Side-chain replacements in a nanobody against a DUF4398 protein

The target is a DUF4398 domain-containing protein from Marinobacter sp.

Target sequence: MIKHKSMLYTAGITGIALSIGGCASPGERPDSDLQSAEASLQQAVAADAREYEPVLLNNAQNKVADAKSLIEREKYTEAERLLEQAAVDAQLAGARADTAKARQAVEEINSNIESLRKQMNQDQ

Starting nanobody, numbered sequentially rather than by an antibody scheme: QVQLQESGGGLVQAGGSLRLSCAASGSTFTFAYMGWYRQAPGKQRELVAHSKYDGKTFYADSVKGRFTISRDNAKNTVYLQMNSLKPEDTAVYYCNADRETSSGIFYFYWGQGTQVTVSS

Here is the predicted structure of the unmutated complex.
Amino acid sequence: MIKHKSMLYTAGITGIALSIGGCASPGERPDSDLQSAEASLQQAVAADAREYEPVLLNNAQNKVADAKSLIEREKYTEAERLLEQAAVDAQLAGARADTAKARQAVEEINSNIESLRKQMNQDQ
Amino acid sequence: QVQLQESGGGLVQAGGSLRLSCAASGSTFTFAYMGWYRQAPGKQRELVAHSKYDGKTFYADSVKGRFTISRDNAKNTVYLQMNSLKPEDTAVYYCNADRETSSGIFYFYWGQGTQVTVSS
Repeated sequence: MIKHKSMLYTAGITGIALSIGGCASPGERPDSDLQSAEASLQQAVAADAREYEPVLLNNAQNKVADAKSLIEREKYTEAERLLEQAAVDAQLAGARADTAKARQAVEEINSNIESLRKQMNQDQ
Repeated sequence: QVQLQESGGGLVQAGGSLRLSCAASGSTFTFAYMGWYRQAPGKQRELVAHSKYDGKTFYADSVKGRFTISRDNAKNTVYLQMNSLKPEDTAVYYCNADRETSSGIFYFYWGQGTQVTVSS
């Protein structure tokens, strides 16, 4: 009986394992990314992005719609990527809308100051 | 429970006119914005026009001067008058509305779409 010899041949070679390579998850339903993208859209709308950045906001809305279609077709990795892009587009739309509102407010203040200066100069 | 129903789409010759209507039902509140988007085959949905409840409007550059948006807040209805139609205006037109709650949360509502086809 040569049972002891067979143990020597096999053990060390298979230790390559690879255990590392097997850890990747092939894609989960991206519910948290969907929630995050929809929350970013709501924040952008609250910042008046429909008035100040309607094209960028529309792009974000389209990406969320496309991602929902991909989720229905179980293409979760593609959906996750679109949702991440949608969140970034919505955040940018909100930030640009805030900047545009601030610029508009400053311009209105400057116009009012100019009108007052003209009135004071007329009195002199 | 909010439903948006578009009407007025169809086939029209280039240079012609159409008037789209979208009525909202299932709502006791005034929408902050009502408007129109369109999607041509193989293209992304794009904003065409919207109307804020206070009368402010926006138009995409491609339709400015040809399209006019209006709304009737009492009927929760938005209209799009489309004049001087071109073949590139061919698309499914979607009604959109949004609402802000007293807690500051926004909700978006979409219609089912109505086809507009402009032939040369």

All structures and binding effects described here are computed predictions, not laboratory measurements.

Q: In the nanobody's CDR3, Glu100 has no steady partner, Phe106 touches target Gln42, Val45 and Ala46, and Phe108 rests on Val45. What does Glu100→Arg + Phe106→Tyr + Phe108→Asp do?

A: The design ranks better and becomes the current lead. Arg100 forms a salt bridge with target Asp48, and Asp108 another with target Arg50. Tyr106 keeps most of the old contacts, while framework Gln44 gains a hydrogen bond to target Asp66. Complementary charges probably help, though no replacement can be credited alone.

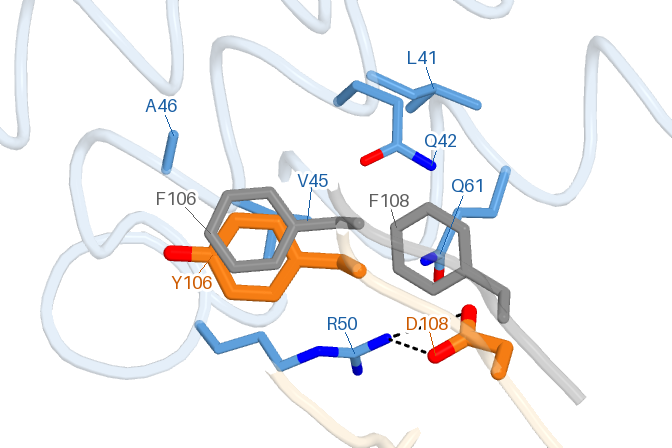
Phe106→Tyr + Phe108→Asp, with old side chains gray, new ones orange and target residues, including Val45, Ala46 and Arg50, blue. The close-ups each come from a single predicted structure, whose polar contacts are dashed; a bond that most other predictions lack is treated as absent in the text.

Q: Nanobody Tyr33 lies against target Arg50, which also pairs with nanobody Asp98 and Asp108. How does Tyr33→Phe + Asp98→Tyr + Asp108→Arg fare?

A: Predicted affinity decreases sharply, and the nanobody cannot be placed reliably. Removing both acidic partners of Arg50 and putting a positive charge beside it is the likely cause.

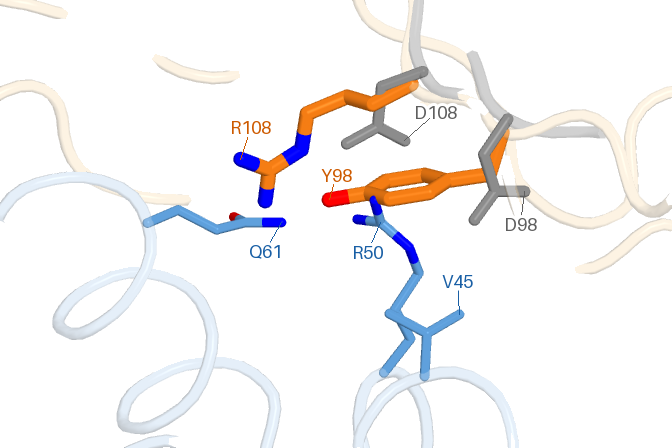
Asp98→Tyr + Asp108→Arg, overlaid on the earlier pose near target Val45, Arg50 and Gln61.

Q: What about Tyr33→Lys + Lys52→Thr, where the tyrosine touches target Arg50 and the CDR2 lysine pairs with target Glu51?

A: It ranks far worse, with no dependable binding geometry. Lys33 may repel Arg50, and threonine cannot supply the salt bridge to Glu51.

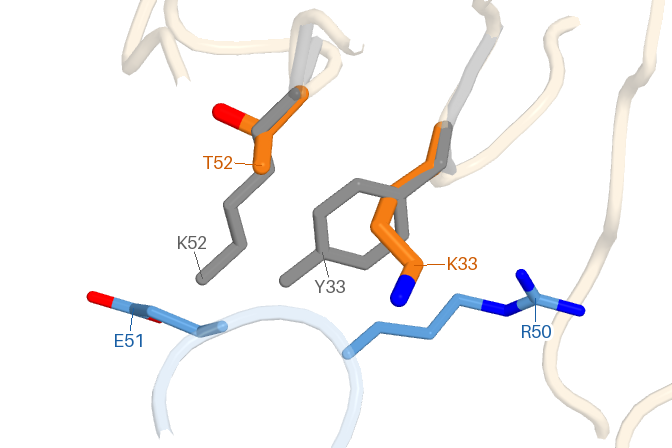
Tyr33→Lys + Lys52→Thr, overlaid on the earlier pose beside target Arg50 and Glu51.

Q: Tyr33 in CDR1 contacts target Arg50, whereas Tyr53 in CDR2 has no lasting contact. What follows from Tyr33→Leu + Tyr53→Asp?

A: The modelled interaction gets stronger, and both replacements join the current lead. Leu33 still meets Arg50, and Asp53 has no partner. Nanobody Arg45 and Tyr106 gain hydrogen bonds to target Gln61 and Asp48 respectively, although nanobody Lys56 loses its salt bridge to target Glu51. The smaller leucine may let its neighbours settle differently, but this round does not separate the two changes.

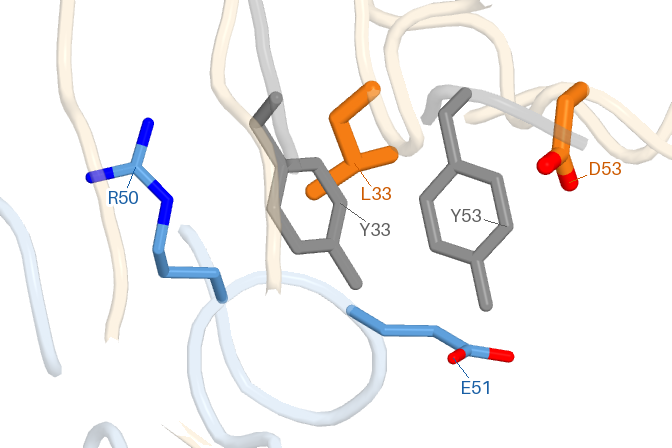
Tyr33→Leu + Tyr53→Asp, shown with target Arg50 and Glu51.

Q: Nanobody Phe58 covers target Pro54 and Val55. What is the effect of Phe58→Lys?

A: The modelled interaction gets much weaker, and no convincing complex emerges. This nonpolar patch of helix probably suits a hydrophobic ring better than a flexible, charged side chain.

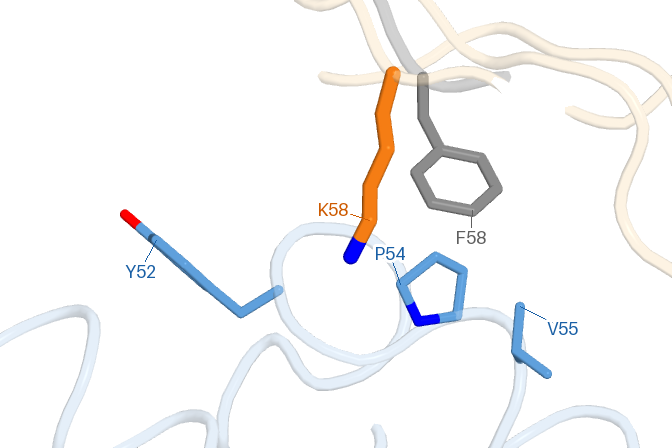
Phe58→Lys beside target Tyr52, Pro54 and Val55.

Q: Besides Phe58 on that patch, the current lead has Arg100 paired with target Asp48 and Asp108 with target Arg50. How does Phe58→Leu + Arg100→Ile + Asp108→Asn compare?

A: It ranks far worse, and its placement is uncertain. Losing two charge pairs could explain this, so whether leucine would serve at position 58 remains open.

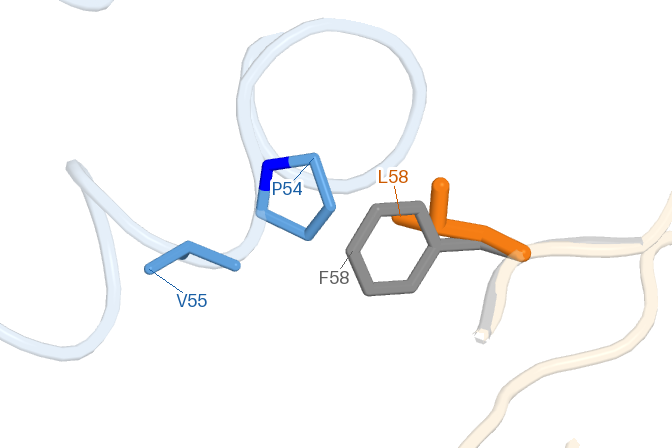
Phe58→Leu, overlaid on the earlier pose next to target Pro54 and Val55.

Q: What happens with Arg100→Glu alone, which returns the partner of target Asp48 to its starting residue?

A: Predicted affinity decreases steeply, leaving no trustworthy pose. An attraction to Asp48 probably turns into repulsion. The starting nanobody accommodates Glu100, so the cost may depend on the other replacements now present.

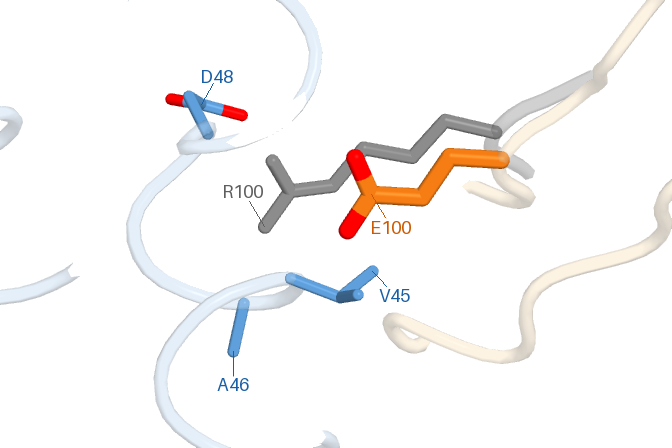
Arg100→Glu, overlaid on the earlier pose near target Val45, Ala46 and Asp48.

Q: Nanobody Leu33 touches target Arg50, His50 meets target Glu51 and Pro54, and Tyr106 contacts target Val45 and Asp48. What comes of Leu33→Met + His50→Tyr + Tyr106→Leu?

A: This variant ranks far worse and finds no reliable position on the target. Tyrosine may crowd nanobody position 50, and Leu106 cannot hydrogen-bond to Asp48 through its side chain, but the individual effects are unresolved.

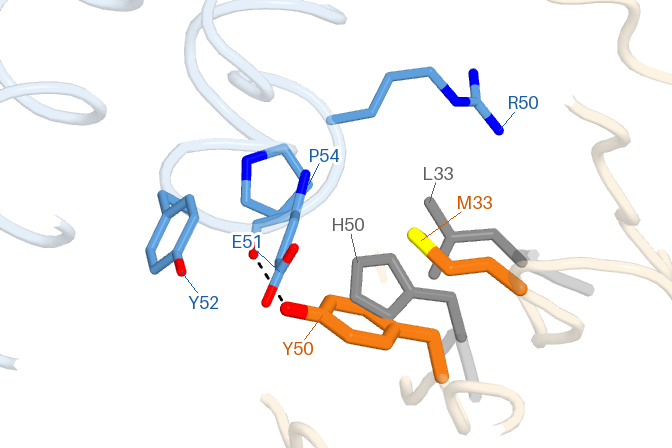
Leu33→Met + His50→Tyr with target Arg50, Glu51 and Pro54.

Q: Ala32 in CDR1 makes no steady contact with the target. What does Ala32→Arg change?

A: Predicted affinity increases greatly, making this the current lead. Arg32 forms salt bridges with both target Asp48 and Glu51. Nanobody Arg100 gives up its own bridge to Asp48, while Tyr106 gains packing against target Ala46 and Asp48. Arginine's length and broad, positively charged tip apparently let one residue serve both acids.

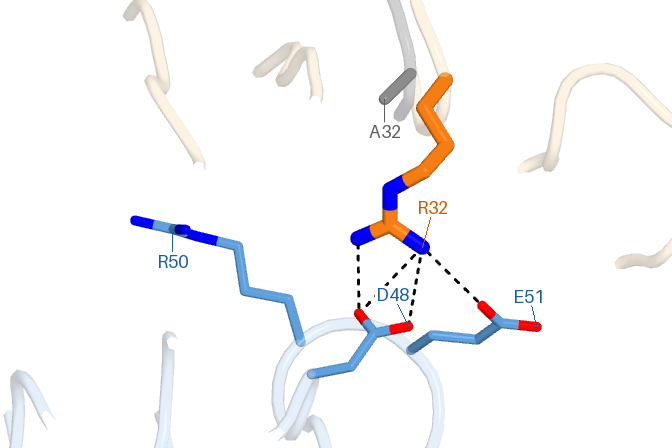
Ala32→Arg beside target Asp48, Arg50 and Glu51.

Q: Nanobody Arg32 pairs with target Asp48 and Glu51, Lys52 with target Glu51, and Asp108 with target Arg50. Where does Arg32→Tyr + Lys52→Leu + Asp108→Ser rank?

A: Far worse than the current lead, with no well-defined complex. All three new side chains are neutral, so the loss of these salt bridges is the likely reason.

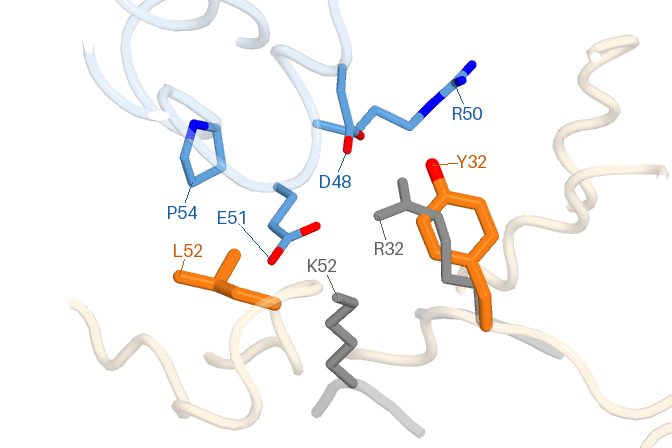
Arg32→Tyr + Lys52→Leu, overlaid on the earlier pose near target Asp48, Arg50 and Glu51.

Q: Next to nanobody Arg32 and its two salt bridges, Leu33 touches target Arg50 and Glu51, while Tyr106 lies across target Val45, Ala46 and Asp48. What does Arg32→Ser + Leu33→Phe + Tyr106→Trp do?

A: The modelled interaction gets weaker. Ser32 has no stable partner, Phe33 keeps leucine's contacts, and Trp106 retains only Val45. Target Glu51 regains nanobody Lys56 but also sits near the like-charged nanobody Asp54. The larger rings seemingly do not make up for the lost polar contacts.

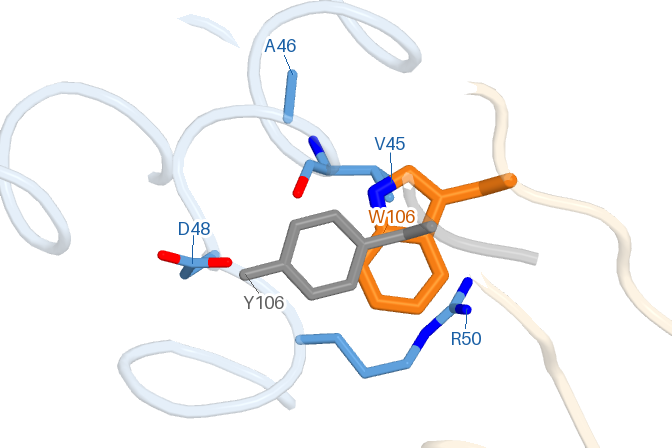
Tyr106→Trp with target Val45, Ala46, Asp48 and Arg50.

Q: And Arg32→Gln by itself, at the position bridging target Asp48 and Glu51?

A: There is a large decrease in predicted affinity. Gln32 holds neither acid, and nanobody Tyr106 loses its hydrogen bond to Asp48. Nanobody Arg100 returns to Asp48 without making up the difference. This suggests that position 32 needs positive charge and reach, beyond mere polarity.

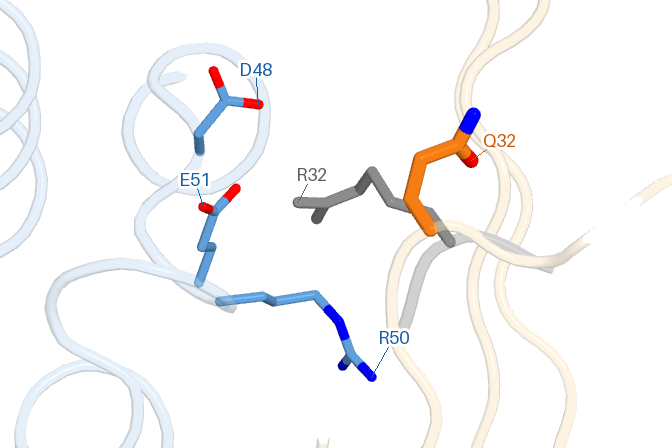
Arg32→Gln near target Asp48, Arg50 and Glu51.

Q: Nanobody Leu33 rests on target Arg50 and Glu51, His50 on target Pro54, and Asp98 on target Arg50. How does Leu33→Lys + His50→Tyr + Asp98→Glu turn out?

A: It ranks far worse, and the model cannot settle on a binding mode. Lys33 and Tyr50 each appear in an earlier round with the same result. Repulsion and crowding are plausible, though neither replacement is tested alone.

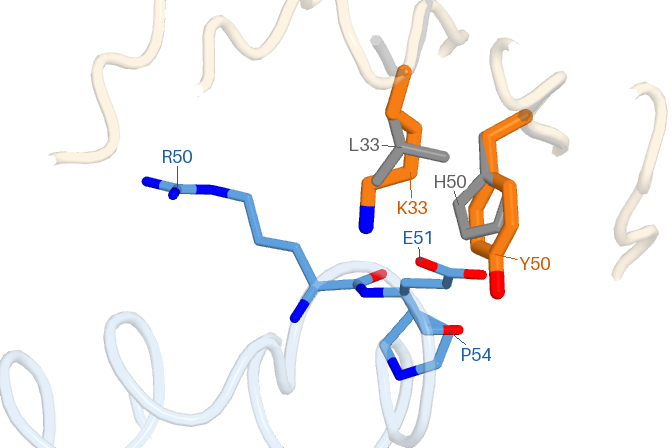
Leu33→Lys + His50→Tyr, overlaid on the earlier pose beside target Arg50, Glu51 and Pro54.

Q: What if the only replacement is Leu33→His, where leucine lies against target Arg50 and Glu51?

A: The modelled interaction becomes far weaker. His33 touches the same two residues, so its own contacts do not explain the drop. Elsewhere, nanobody Tyr106 loses target Asp48, and nanobody Asp54 approaches the like-charged target Glu51. The polar ring may shift the surrounding interface unfavorably.

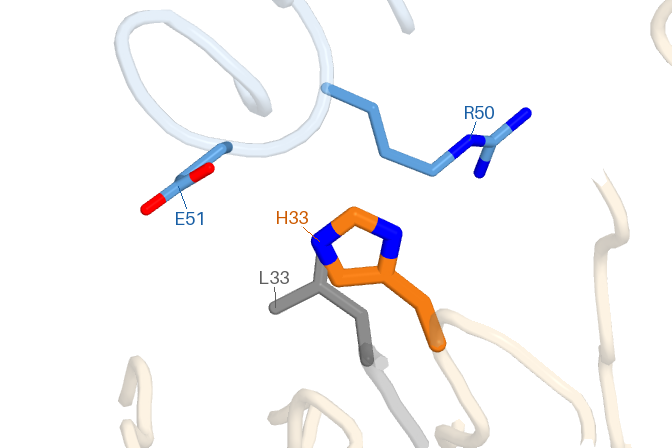
Leu33→His next to target Arg50 and Glu51.

Q: In CDR3, Arg99 has no regular target partner, while Tyr106 covers target Val45 and Ala46 and hydrogen-bonds to Asp48. What results from Arg99→Tyr + Tyr106→Phe?

A: Predicted affinity decreases. Tyr99 makes no steady contact, Phe106 keeps only Val45, and nanobody Asp98 and Asp108 lose their packing against target Arg50. The missing hydroxyl at position 106 is a reasonable explanation, although an indirect effect from position 99 is also possible.

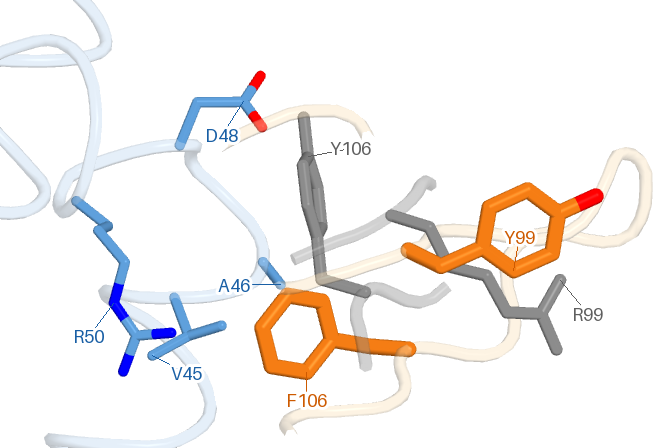
Arg99→Tyr + Tyr106→Phe with target Val45, Ala46, Asp48 and Arg50.

The best design overall carries Ala32→Arg + Tyr33→Leu + Tyr53→Asp + Glu100→Arg + Phe106→Tyr + Phe108→Asp. It ranks far better than the start, and its interface is predicted with confidence.

Final nanobody: QVQLQESGGGLVQAGGSLRLSCAASGSTFTFRLMGWYRQAPGKQRELVAHSKDDGKTFYADSVKGRFTISRDNAKNTVYLQMNSLKPEDTAVYYCNADRRTSSGIYYDYWGQGTQVTVSS

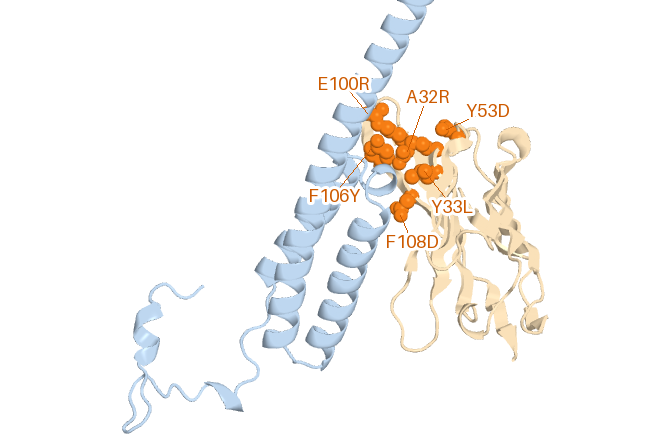
The whole final complex, with the target pale blue, the nanobody pale orange and side chains that differ from the start as orange spheres.

The predictions favor a binder that matches the charges of target Asp48, Arg50 and Glu51. The clearest evidence is for arginine at nanobody position 32, reaching both acids, with Lys52 also pairing with Glu51. Target Arg50 is met by the nanobody's acidic Asp98 and Asp108 and its nonpolar Leu33. Nanobody Arg100 is preferred to glutamate, at least before Arg32 is present.

Around this cluster, the predictions favor a hydrophobic Phe58 by target Pro54 and Val55, and probably Tyr106, whose ring covers target Val45 and Ala46 while it hydrogen-bonds to Asp48. Framework Gln44 and Arg45 add hydrogen bonds along the target helix but are never varied. The changes to avoid are neutralizing or reversing the paired charges, putting lysine at position 58, and putting histidine at 33. Lysine at 33 and tyrosine at nanobody position 50 also look unfavorable, though that evidence comes only from combined replacements.